Swapping residues on a three-helix minibinder against a phage head closure protein

The target is a phage head closure protein from Peribacillus, possibly just one domain of it. In tailed phages, proteins of this family help seal the DNA-filled head and connect it to the tail.

Target sequence: MNEFPHIVTIEKEGNIPDGVGGEYLGWLTFKEASDALVIPTTEGHKVFMEYDEEINSTMRVIHGEKKLRINDVIDQGGQNEILLVLCEK

The binder is a 92-residue helical minibinder.

Starting design: SESERLFNELAEAGKKKDNAAITSVSEKILILGGKDDAFDGYVGEAVIPVYRFRKAEKEGKSEKEIQKLASEAVDAALKLAAQMIAKEEAEQ

A model of the two together, with the target as the first chain:
Amino acid sequence: MNEFPHIVTIEKEGNIPDGVGGEYLGWLTFKEASDALVIPTTEGHKVFMEYDEEINSTMRVIHGEKKLRINDVIDQGGQNEILLVLCEK
Amino acid sequence: SESERLFNELAEAGKKKDNAAITSVSEKILILGGKDDAFDGYVGEAVIPVYRFRKAEKEGKSEKEIQKLASEAVDAALKLAAQMIAKEEAEQ
């Protein structure tokens, strides 16, 4: 981590028209340019960010050029204030 | 230990009301604490007041408002550092 706070974008899967009557799965922006604390660990990354009830493990975190799949989303302290987002490497 | 050093540095920065040092040292404490899952709750509790303090500085809020948020950020980050120190001592 070079500078604090970090900026992340949250993406969700969605269907993208292929131009010929079909669709394919792709990544769509869910929440753009959100403040976060991104901590690399030996198991992956921890992302601390403001609570958002819609963020879930089907989504991913974009941090710079990194595209981090979400393994788990934890409401730290159960007070709807901070999410801990556990990401893969 | 680094946790003890950071605790002392943050306490001193808070006493001096050295906002640049409060920012720098609290960030180091958050990153160090986040390396260990045991502290995730304390890290989460500290991120909010540290971010609020940082934003208030960047936005040029009143000195009174900045000092209130600085105190809250220092208190939360010191609490995290104290837990890190306590775990280190228990593991000796």

Every structure and every verdict on binding below comes from computation, not from a measurement at the bench.

In the starting model, the binder lays helix 2, helix 3 and the loop between them against the target. The middle is greasy: binder L30 covers target F4 and L37, V43 and V47 sit on F48, and I48 meets I82. Around that core are polar contacts. Binder D37 and D40 both pair with target K46, the backbone of G34 hydrogen bonds to K46, and K35 reaches the backbone of P40. Further along helix 3, Y51 packs around F4, P5, D35 and A36 and hydrogen bonds to the backbone of A36 and L37, while K55 pairs with D35. Each mutant below is compared with the current lead, which at first is this design.

The first mutant is V43T, on helix 3. The valine rests on target F48. Is V43T a neutral change as far as binding goes?

Result: No, it's predicted to be detrimental, so V43 stays. T43 still packs on F48. Threonine is about the size of valine but more polar, which may make it a poorer partner for an aromatic ring.

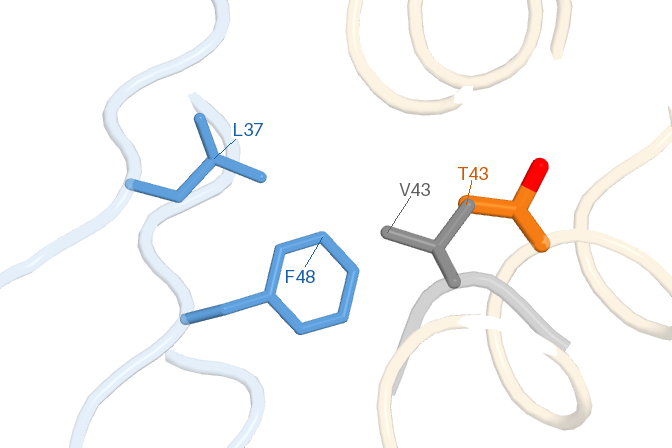
Close-up of V43T, with the old side chain in gray, the new one in orange, and target residues L37 and F48 in blue. Each close-up shows one of several predicted models, with close polar atoms joined by dashes; the text goes by what most predictions agree on, which may be fewer bonds.

Next is L30M + V43T. On helix 2, L30 packs on target F4 and L37; V43 again sits on F48. Please excuse the basic question, but what does L30M + V43T do to affinity for the target?

Result: It is predicted to raise it, and both swaps carry forward into the new lead. M30 keeps F4 and L37, and T43 keeps F48. Elsewhere, E27 gains a hydrogen bond to H6 and I31 packs on I39. Since V43T alone looked worse, L30M seems to make the difference here, perhaps because methionine's flexible chain adapts well to a greasy surface.

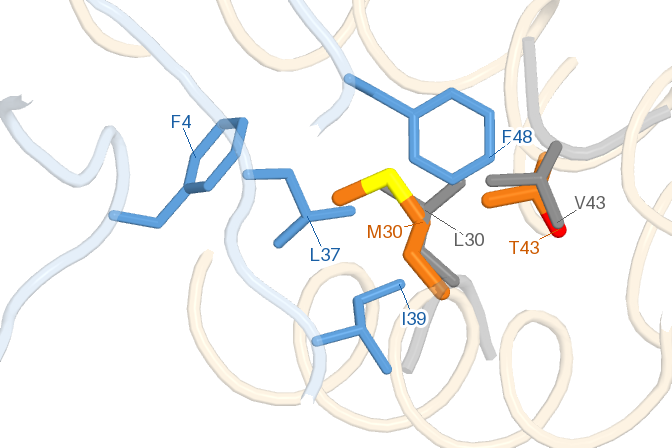
Close-up of L30M + V43T, with target residues F4, L37, I39 and F48.

K58Y swaps a lysine near the end of the helix 3 contact surface, where it only grazes target F4 and P5. I'm tempted to drop K58Y from the panel. Would that mean missing a better binder?

Result: No, drop it; predicted binding declines sharply, and K58 stays. The model gives no trustworthy placement for Y58, so there are no new contacts to interpret. The swap does remove a positive charge from a neighborhood that includes target E3, which may matter.

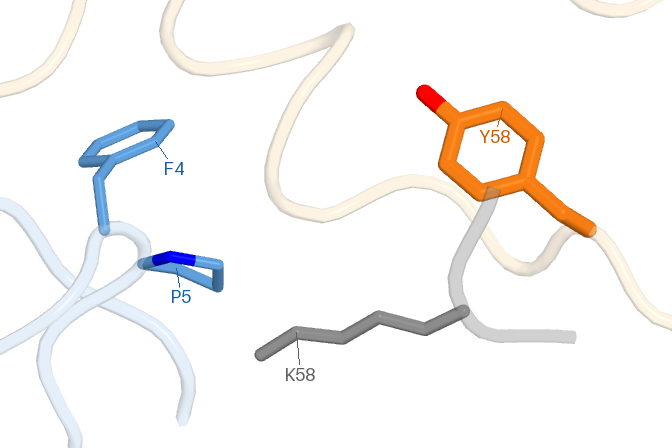
Close-up of K58Y laid onto the earlier design's pose, with target residues F4 and P5.

E27K + Y51K changes both helices. E27 packs on target F4 and hydrogen bonds to H6. Y51 packs on F4, P5 and D35 and hydrogen bonds to the backbone of D35 and A36. How does E27K + Y51K change affinity for the target?

Result: It probably lowers it, by a large margin, and the lead is unchanged. K27 is left with only faint contacts. K51 gains a salt bridge with E50 but loses F4 and the backbone hydrogen bonds. One new charge pair may not repay those losses, though the two swaps can't be separated.

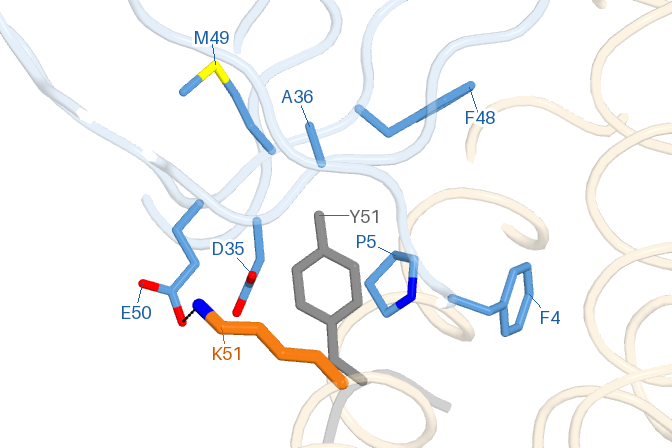
Close-up of Y51K, with target residues F4, P5, D35, A36, F48, M49 and E50.

K55E reverses a charge on helix 3, where K55 forms a salt bridge with target D35. We would like to know, if possible, whether the K55E variant should be considered a downgrade from the current lead.

Result: Yes, a predicted downgrade, and K55 stays. E55 now sits close to D35, acid against acid, and the likely reason is that repulsion replaces attraction. Nearby, Y51 loses its hydrogen bond to the backbone of D35, and R54 loses its salt bridge with E3.

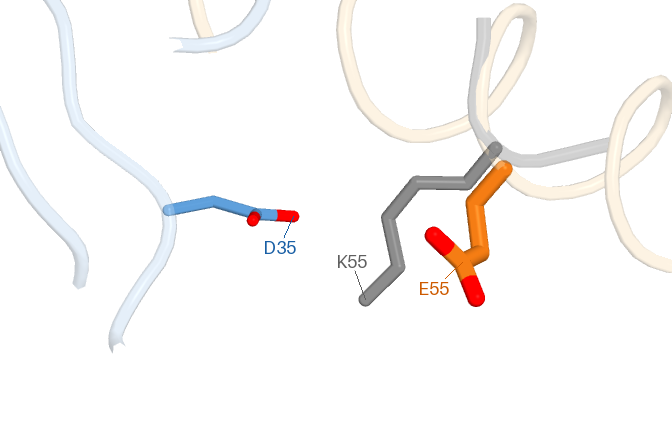
Close-up of K55E, with target residue D35.

Y51R + R54E alters two helix 3 neighbors. Y51 has the contacts described above; R54 pairs with target E3, packs on P5 and hydrogen bonds to the backbone of F4. Is Y51R + R54E a neutral change as far as binding goes?

Result: No, it's predicted to be strongly detrimental, and neither swap is kept. R51 still packs on F4 and D35, but without the tyrosine's hydrogen bonds, while E54 touches only F4. An acid at 54 can't form the salt bridge with E3, which may be part of the cost; the pair doesn't show how much belongs to each swap.

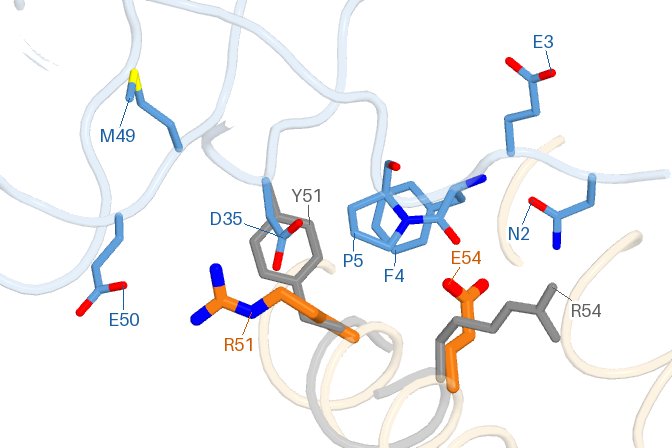
Close-up of Y51R + R54E, with target residues N2, E3, F4, P5, D35, M49 and E50.

G34L + K35R falls on helix 2, close to the loop. The backbone of G34 hydrogen bonds to target K46, and the side chain of K35 hydrogen bonds to the backbone of P40. Please excuse the basic question, but what does G34L + K35R do to affinity for the target?

Result: It is predicted to reduce it greatly, and both original residues stay. Neither new residue gets a dependable position in the model. Leucine is much bulkier than glycine and may crowd the close approach to K46, but K35R came along too, so the blame can't be assigned.

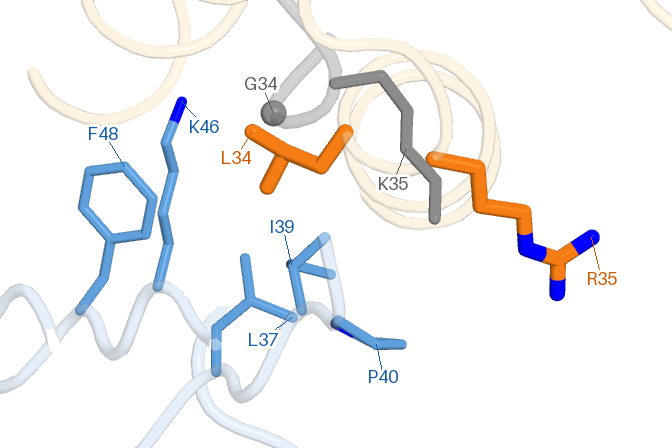
Close-up of G34L + K35R, with target residues L37, I39, P40, K46 and F48.

Y51R now comes by itself, replacing the tyrosine that packs on target F4, P5 and D35 and hydrogen bonds to the backbone of D35 and A36. I'm tempted to drop Y51R from the panel. Would that mean missing a better binder?

Result: No, drop it; binding is predicted to fall a long way, and Y51 stays. R51 packs on F4 and forms a salt bridge with D35, yet the contact with P5 and the backbone hydrogen bonds are gone. Here too, a charge pair seems a poor trade for what tyrosine offers.

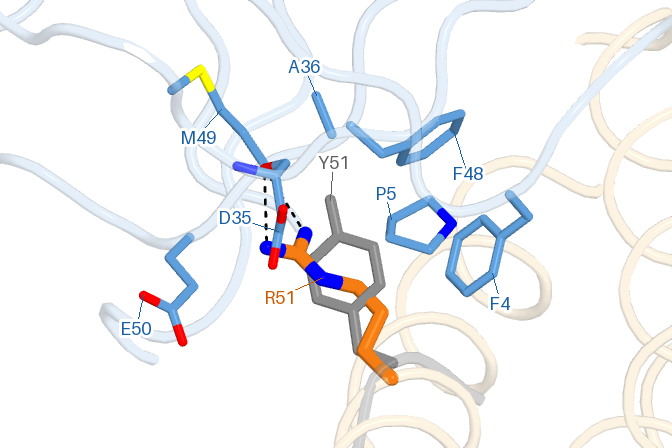
Close-up of Y51R, with target residues F4, P5, D35, A36, F48, M49 and E50.

Y51H tries a smaller aromatic ring in the same spot, against the same tyrosine contacts. How does Y51H change affinity for the target?

Result: It probably lowers it, and by a lot, so Y51 remains. The whole pose shifts, and H51 now packs on F4, E50 and I82. It is still aromatic, so a ring alone doesn't seem to be enough; the missing hydrogen bonds to the target backbone may count as well.

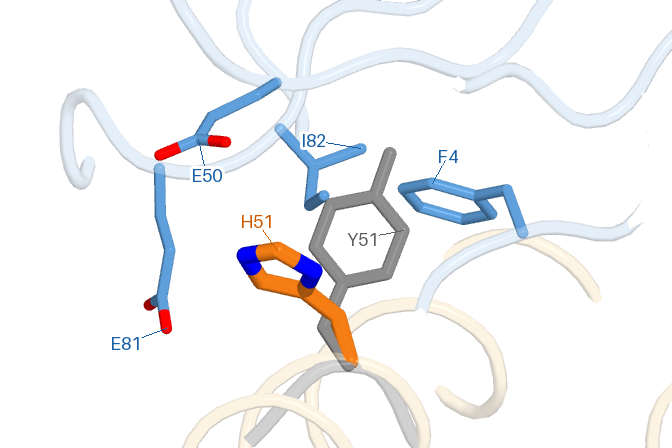
Close-up of Y51H, the old binder laid onto the new pose, with target residues F4, E50, E81 and I82.

M30Y + I48V touches the greasy middle from both helices. M30 packs on target F4 and L37, and I48 packs on I82. We would like to know, if possible, whether the M30Y + I48V variant should be considered a downgrade from the current lead.

Result: Yes, a large predicted downgrade, and neither swap is kept. The pose shifts; Y30 holds L37 but loses F4, while V48 stays on I82. Tyrosine's rigid, bulky ring may fit less easily than methionine, but the pairing leaves the cause open.

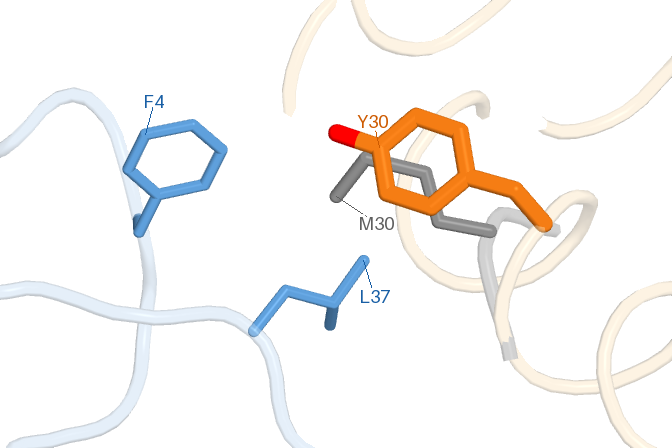
Close-up of M30Y, with target residues F4 and L37.

V47K puts a charge in the middle of helix 3, where V47 packs on target L37, F48 and I82. Is V47K a neutral change as far as binding goes?

Result: No, it's predicted to be severely detrimental, and V47 stays. The model can't settle on a reliable placement for K47. The likely problem is plain: a charged lysine is a bad match for three hydrophobic neighbors.

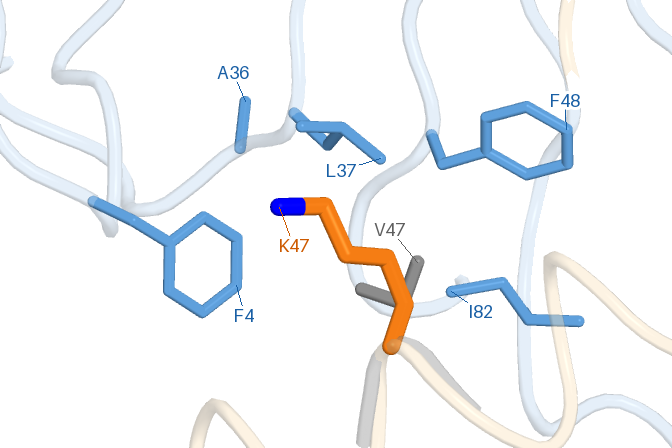
Close-up of V47K laid onto the earlier design's pose, with target residues F4, A36, L37, F48 and I82.

I31R makes a similar exchange on helix 2, where I31 packs on target I39. Please excuse the basic question, but what does I31R do to affinity for the target?

Result: It is predicted to reduce it substantially, so I31 stays. R31 hydrogen bonds to H6 but no longer packs on I39. Giving up a greasy contact for a polar one probably costs more than it returns.

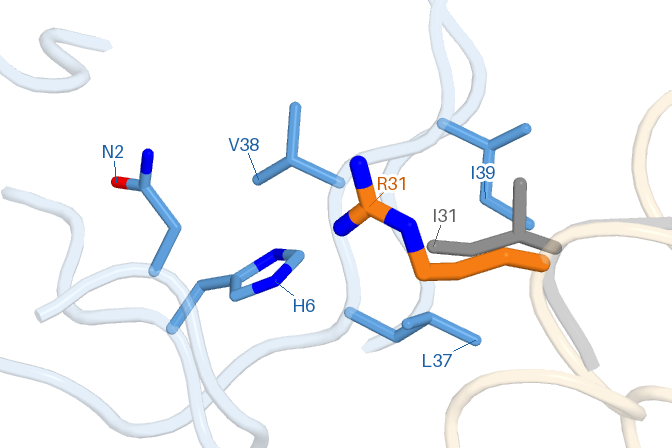
Close-up of I31R, with target residues N2, H6, L37, V38 and I39.

D37N swaps the loop acid that forms a salt bridge with target K46. Asparagine is nearly the same size but uncharged. I'm tempted to drop D37N from the panel. Would that mean missing a better binder?

Result: Yes, keep it; it is predicted to bind better, and N37 joins M30 and T43 in the new lead. N37 hydrogen bonds to both E43 and K46. A neutral side chain can partner an acid and a base alike, which may suit this mixed patch. The pose also shifts: E27 moves from F4 to P5, I31 from I39 to L37, and I48 now packs on Q76.

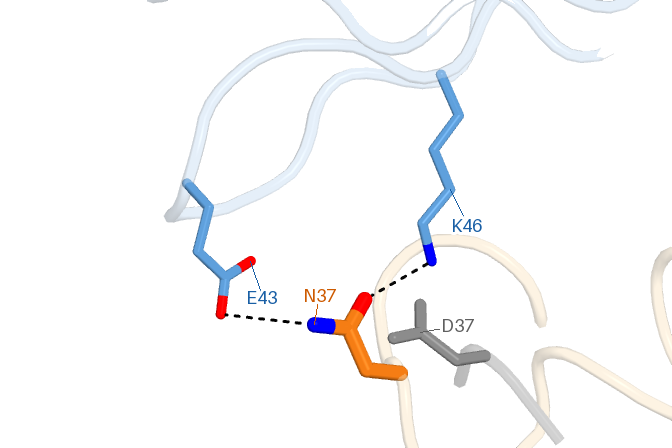
Close-up of D37N, with target residues E43 and K46.

I31F + G34T returns to helix 2. In the new lead, I31 packs on target L37, and the backbone of G34 still hydrogen bonds to K46. How does I31F + G34T change affinity for the target?

Result: It probably lowers it, with a large drop, and both original residues stay. Neither F31 nor T34 is placed with confidence. Both are larger than the residues they replace, so crowding is a fair guess, but which one does the harm is unknown.

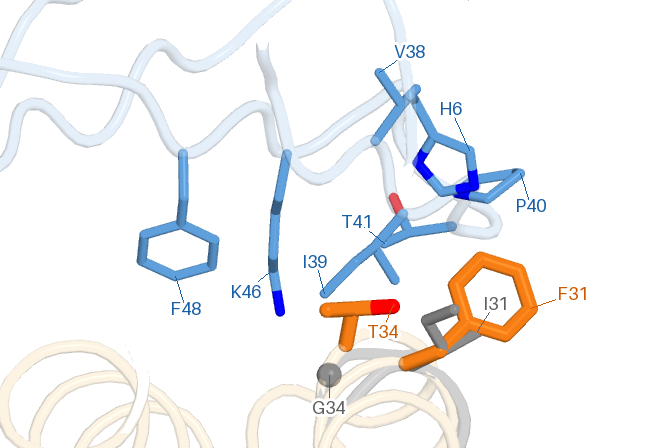
Close-up of I31F + G34T laid onto the earlier design's pose, with target residues H6, V38, I39, P40, T41, K46 and F48.

R54Q removes a positive charge from helix 3. R54 packs on target E3 and hydrogen bonds to the backbone of N2. We would like to know, if possible, whether the R54Q variant should be considered a downgrade from the current lead.

Result: Yes, a steep predicted downgrade, and R54 stays. The pose shifts, with Q54 packing on F4 and hydrogen bonding to its backbone. Contact with E3 is lost, and glutamine has no charge to attract that acid, a likely part of the cost. N37 also loses its hydrogen bond to E43.

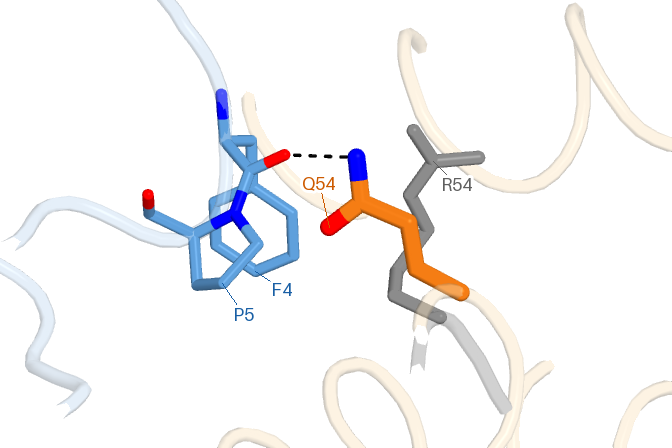
Close-up of R54Q, the old binder laid onto the new pose, with target residues F4 and P5.

D40N + K58R works at two distant points on helix 3. D40 forms a salt bridge with target K46, and K58 forms one with E3. Is D40N + K58R a neutral change as far as binding goes?

Result: No, it's predicted to be very detrimental, and neither swap is kept. N40 keeps only a hydrogen bond to K46 and packs on L84; R58 still packs on E3 but pairs with D35 instead. Losing the negative charge at 40 may weaken the hold on K46, though K58R could share the blame.

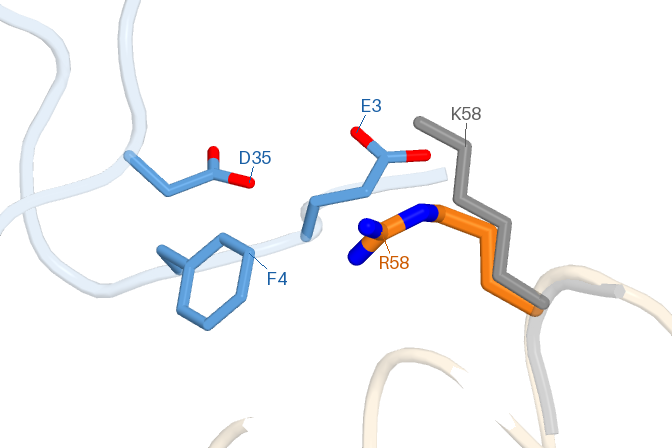
Close-up of K58R, the old binder laid onto the new pose, with target residues E3, F4 and D35.

E27R + G34W pairs two helix 2 swaps. E27 packs on target P5, and the backbone of G34 hydrogen bonds to K46. Please excuse the basic question, but what does E27R + G34W do to affinity for the target?

Result: It is predicted to reduce it heavily, and the lead holds. The model offers no dependable position for either residue. Tryptophan is the largest side chain and glycine has none to speak of, so a clash at 34 is plausible, but E27R may contribute.

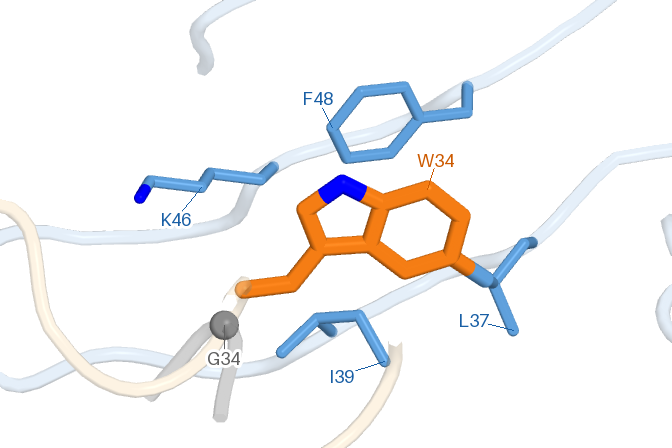
Close-up of G34W, with target residues L37, I39, K46 and F48.

K35R is a modest, charge-preserving swap on helix 2, where K35 lies only lightly against target I39, P40 and T41. I'm tempted to drop K35R from the panel. Would that mean missing a better binder?

Result: No, drop it; binding is predicted to decline, and K35 stays. R35 is just as lightly placed, now also near K46, another positive charge. The pose shifts, and N37 loses its hydrogen bond to E43. The contacts at 35 itself don't fully explain the loss.

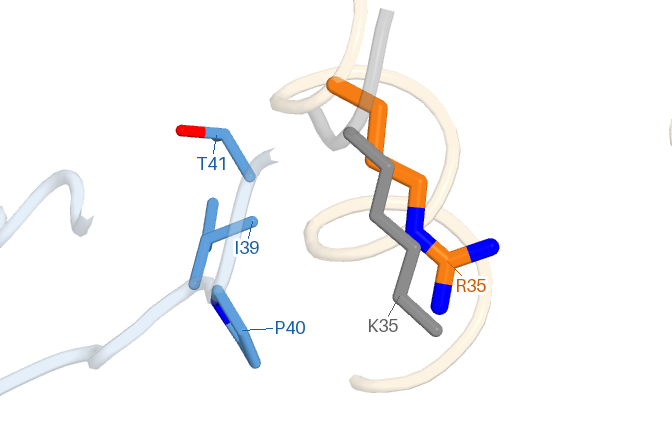
Close-up of K35R, with target residues I39, P40 and T41.

V47L keeps the helix 3 core greasy but adds bulk. V47 packs on target F48. How does V47L change affinity for the target?

Result: It probably lowers it, and markedly, so V47 stays. L47 actually touches more, packing on F4, F48 and I82, so its own contacts don't explain the outcome. Around it, N37 loses its hydrogen bond to E43 and Y51 loses its packing on E81; the extra size may disturb its neighbors.

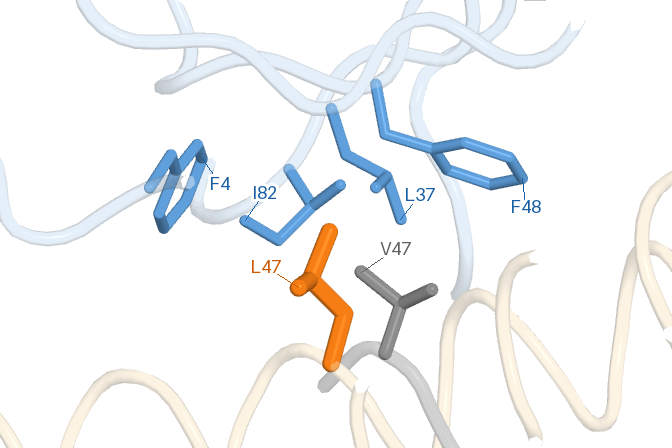
Close-up of V47L, with target residues F4, L37, F48 and I82.

The best design overall is therefore the lead that D37N produced. It differs from the start by L30M, D37N and V43T, and is predicted to bind far better.

Final design: SESERLFNELAEAGKKKDNAAITSVSEKIMILGGKDNAFDGYTGEAVIPVYRFRKAEKEGKSEKEIQKLASEAVDAALKLAAQMIAKEEAEQ

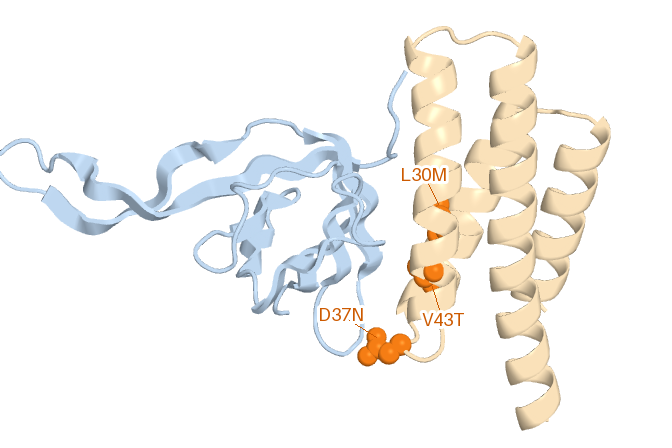
The whole final complex, target in pale blue and binder in pale orange, with the side chains that differ from the start shown as orange spheres.

What does this target want from a binder? The predictions favor a compact greasy center flanked by well-matched polar contacts. Facing target L37 and F48, they favor methionine at 30, isoleucine at 31 and valine at 47. Charge is a poor choice at 31 and 47, and even leucine looks too much at 47. Threonine at 43 is acceptable alongside M30, but looked worse than valine when L30 was still there.

Around target K46, the favored set is glycine at 34, asparagine at 37 and aspartate at 40. Every larger residue tried at 34 did badly, but always with a second swap, so the case for glycine is strong rather than proven. The case for D40 also rests on a paired test. At 35, lysine is preferred even to arginine.

Helix 3 also faces target acids, including E3, D35, E50 and E81. Here the predictions favor keeping the positive charges at 54, 55 and 58, and avoiding an acid at 55 in particular. Among them, Y51 deserves special care: lysine, arginine and histidine all fared much worse, the last two even when tested alone. In the final model it packs on E3, F4, E50, E81 and I82 and hydrogen bonds to E50, a mix of greasy and polar contact that tyrosine is well suited to make.

The broader lesson is that a new salt bridge or a longer contact list doesn't guarantee a better prediction. What a swap gives up, and what it does to its neighbors, can matter more.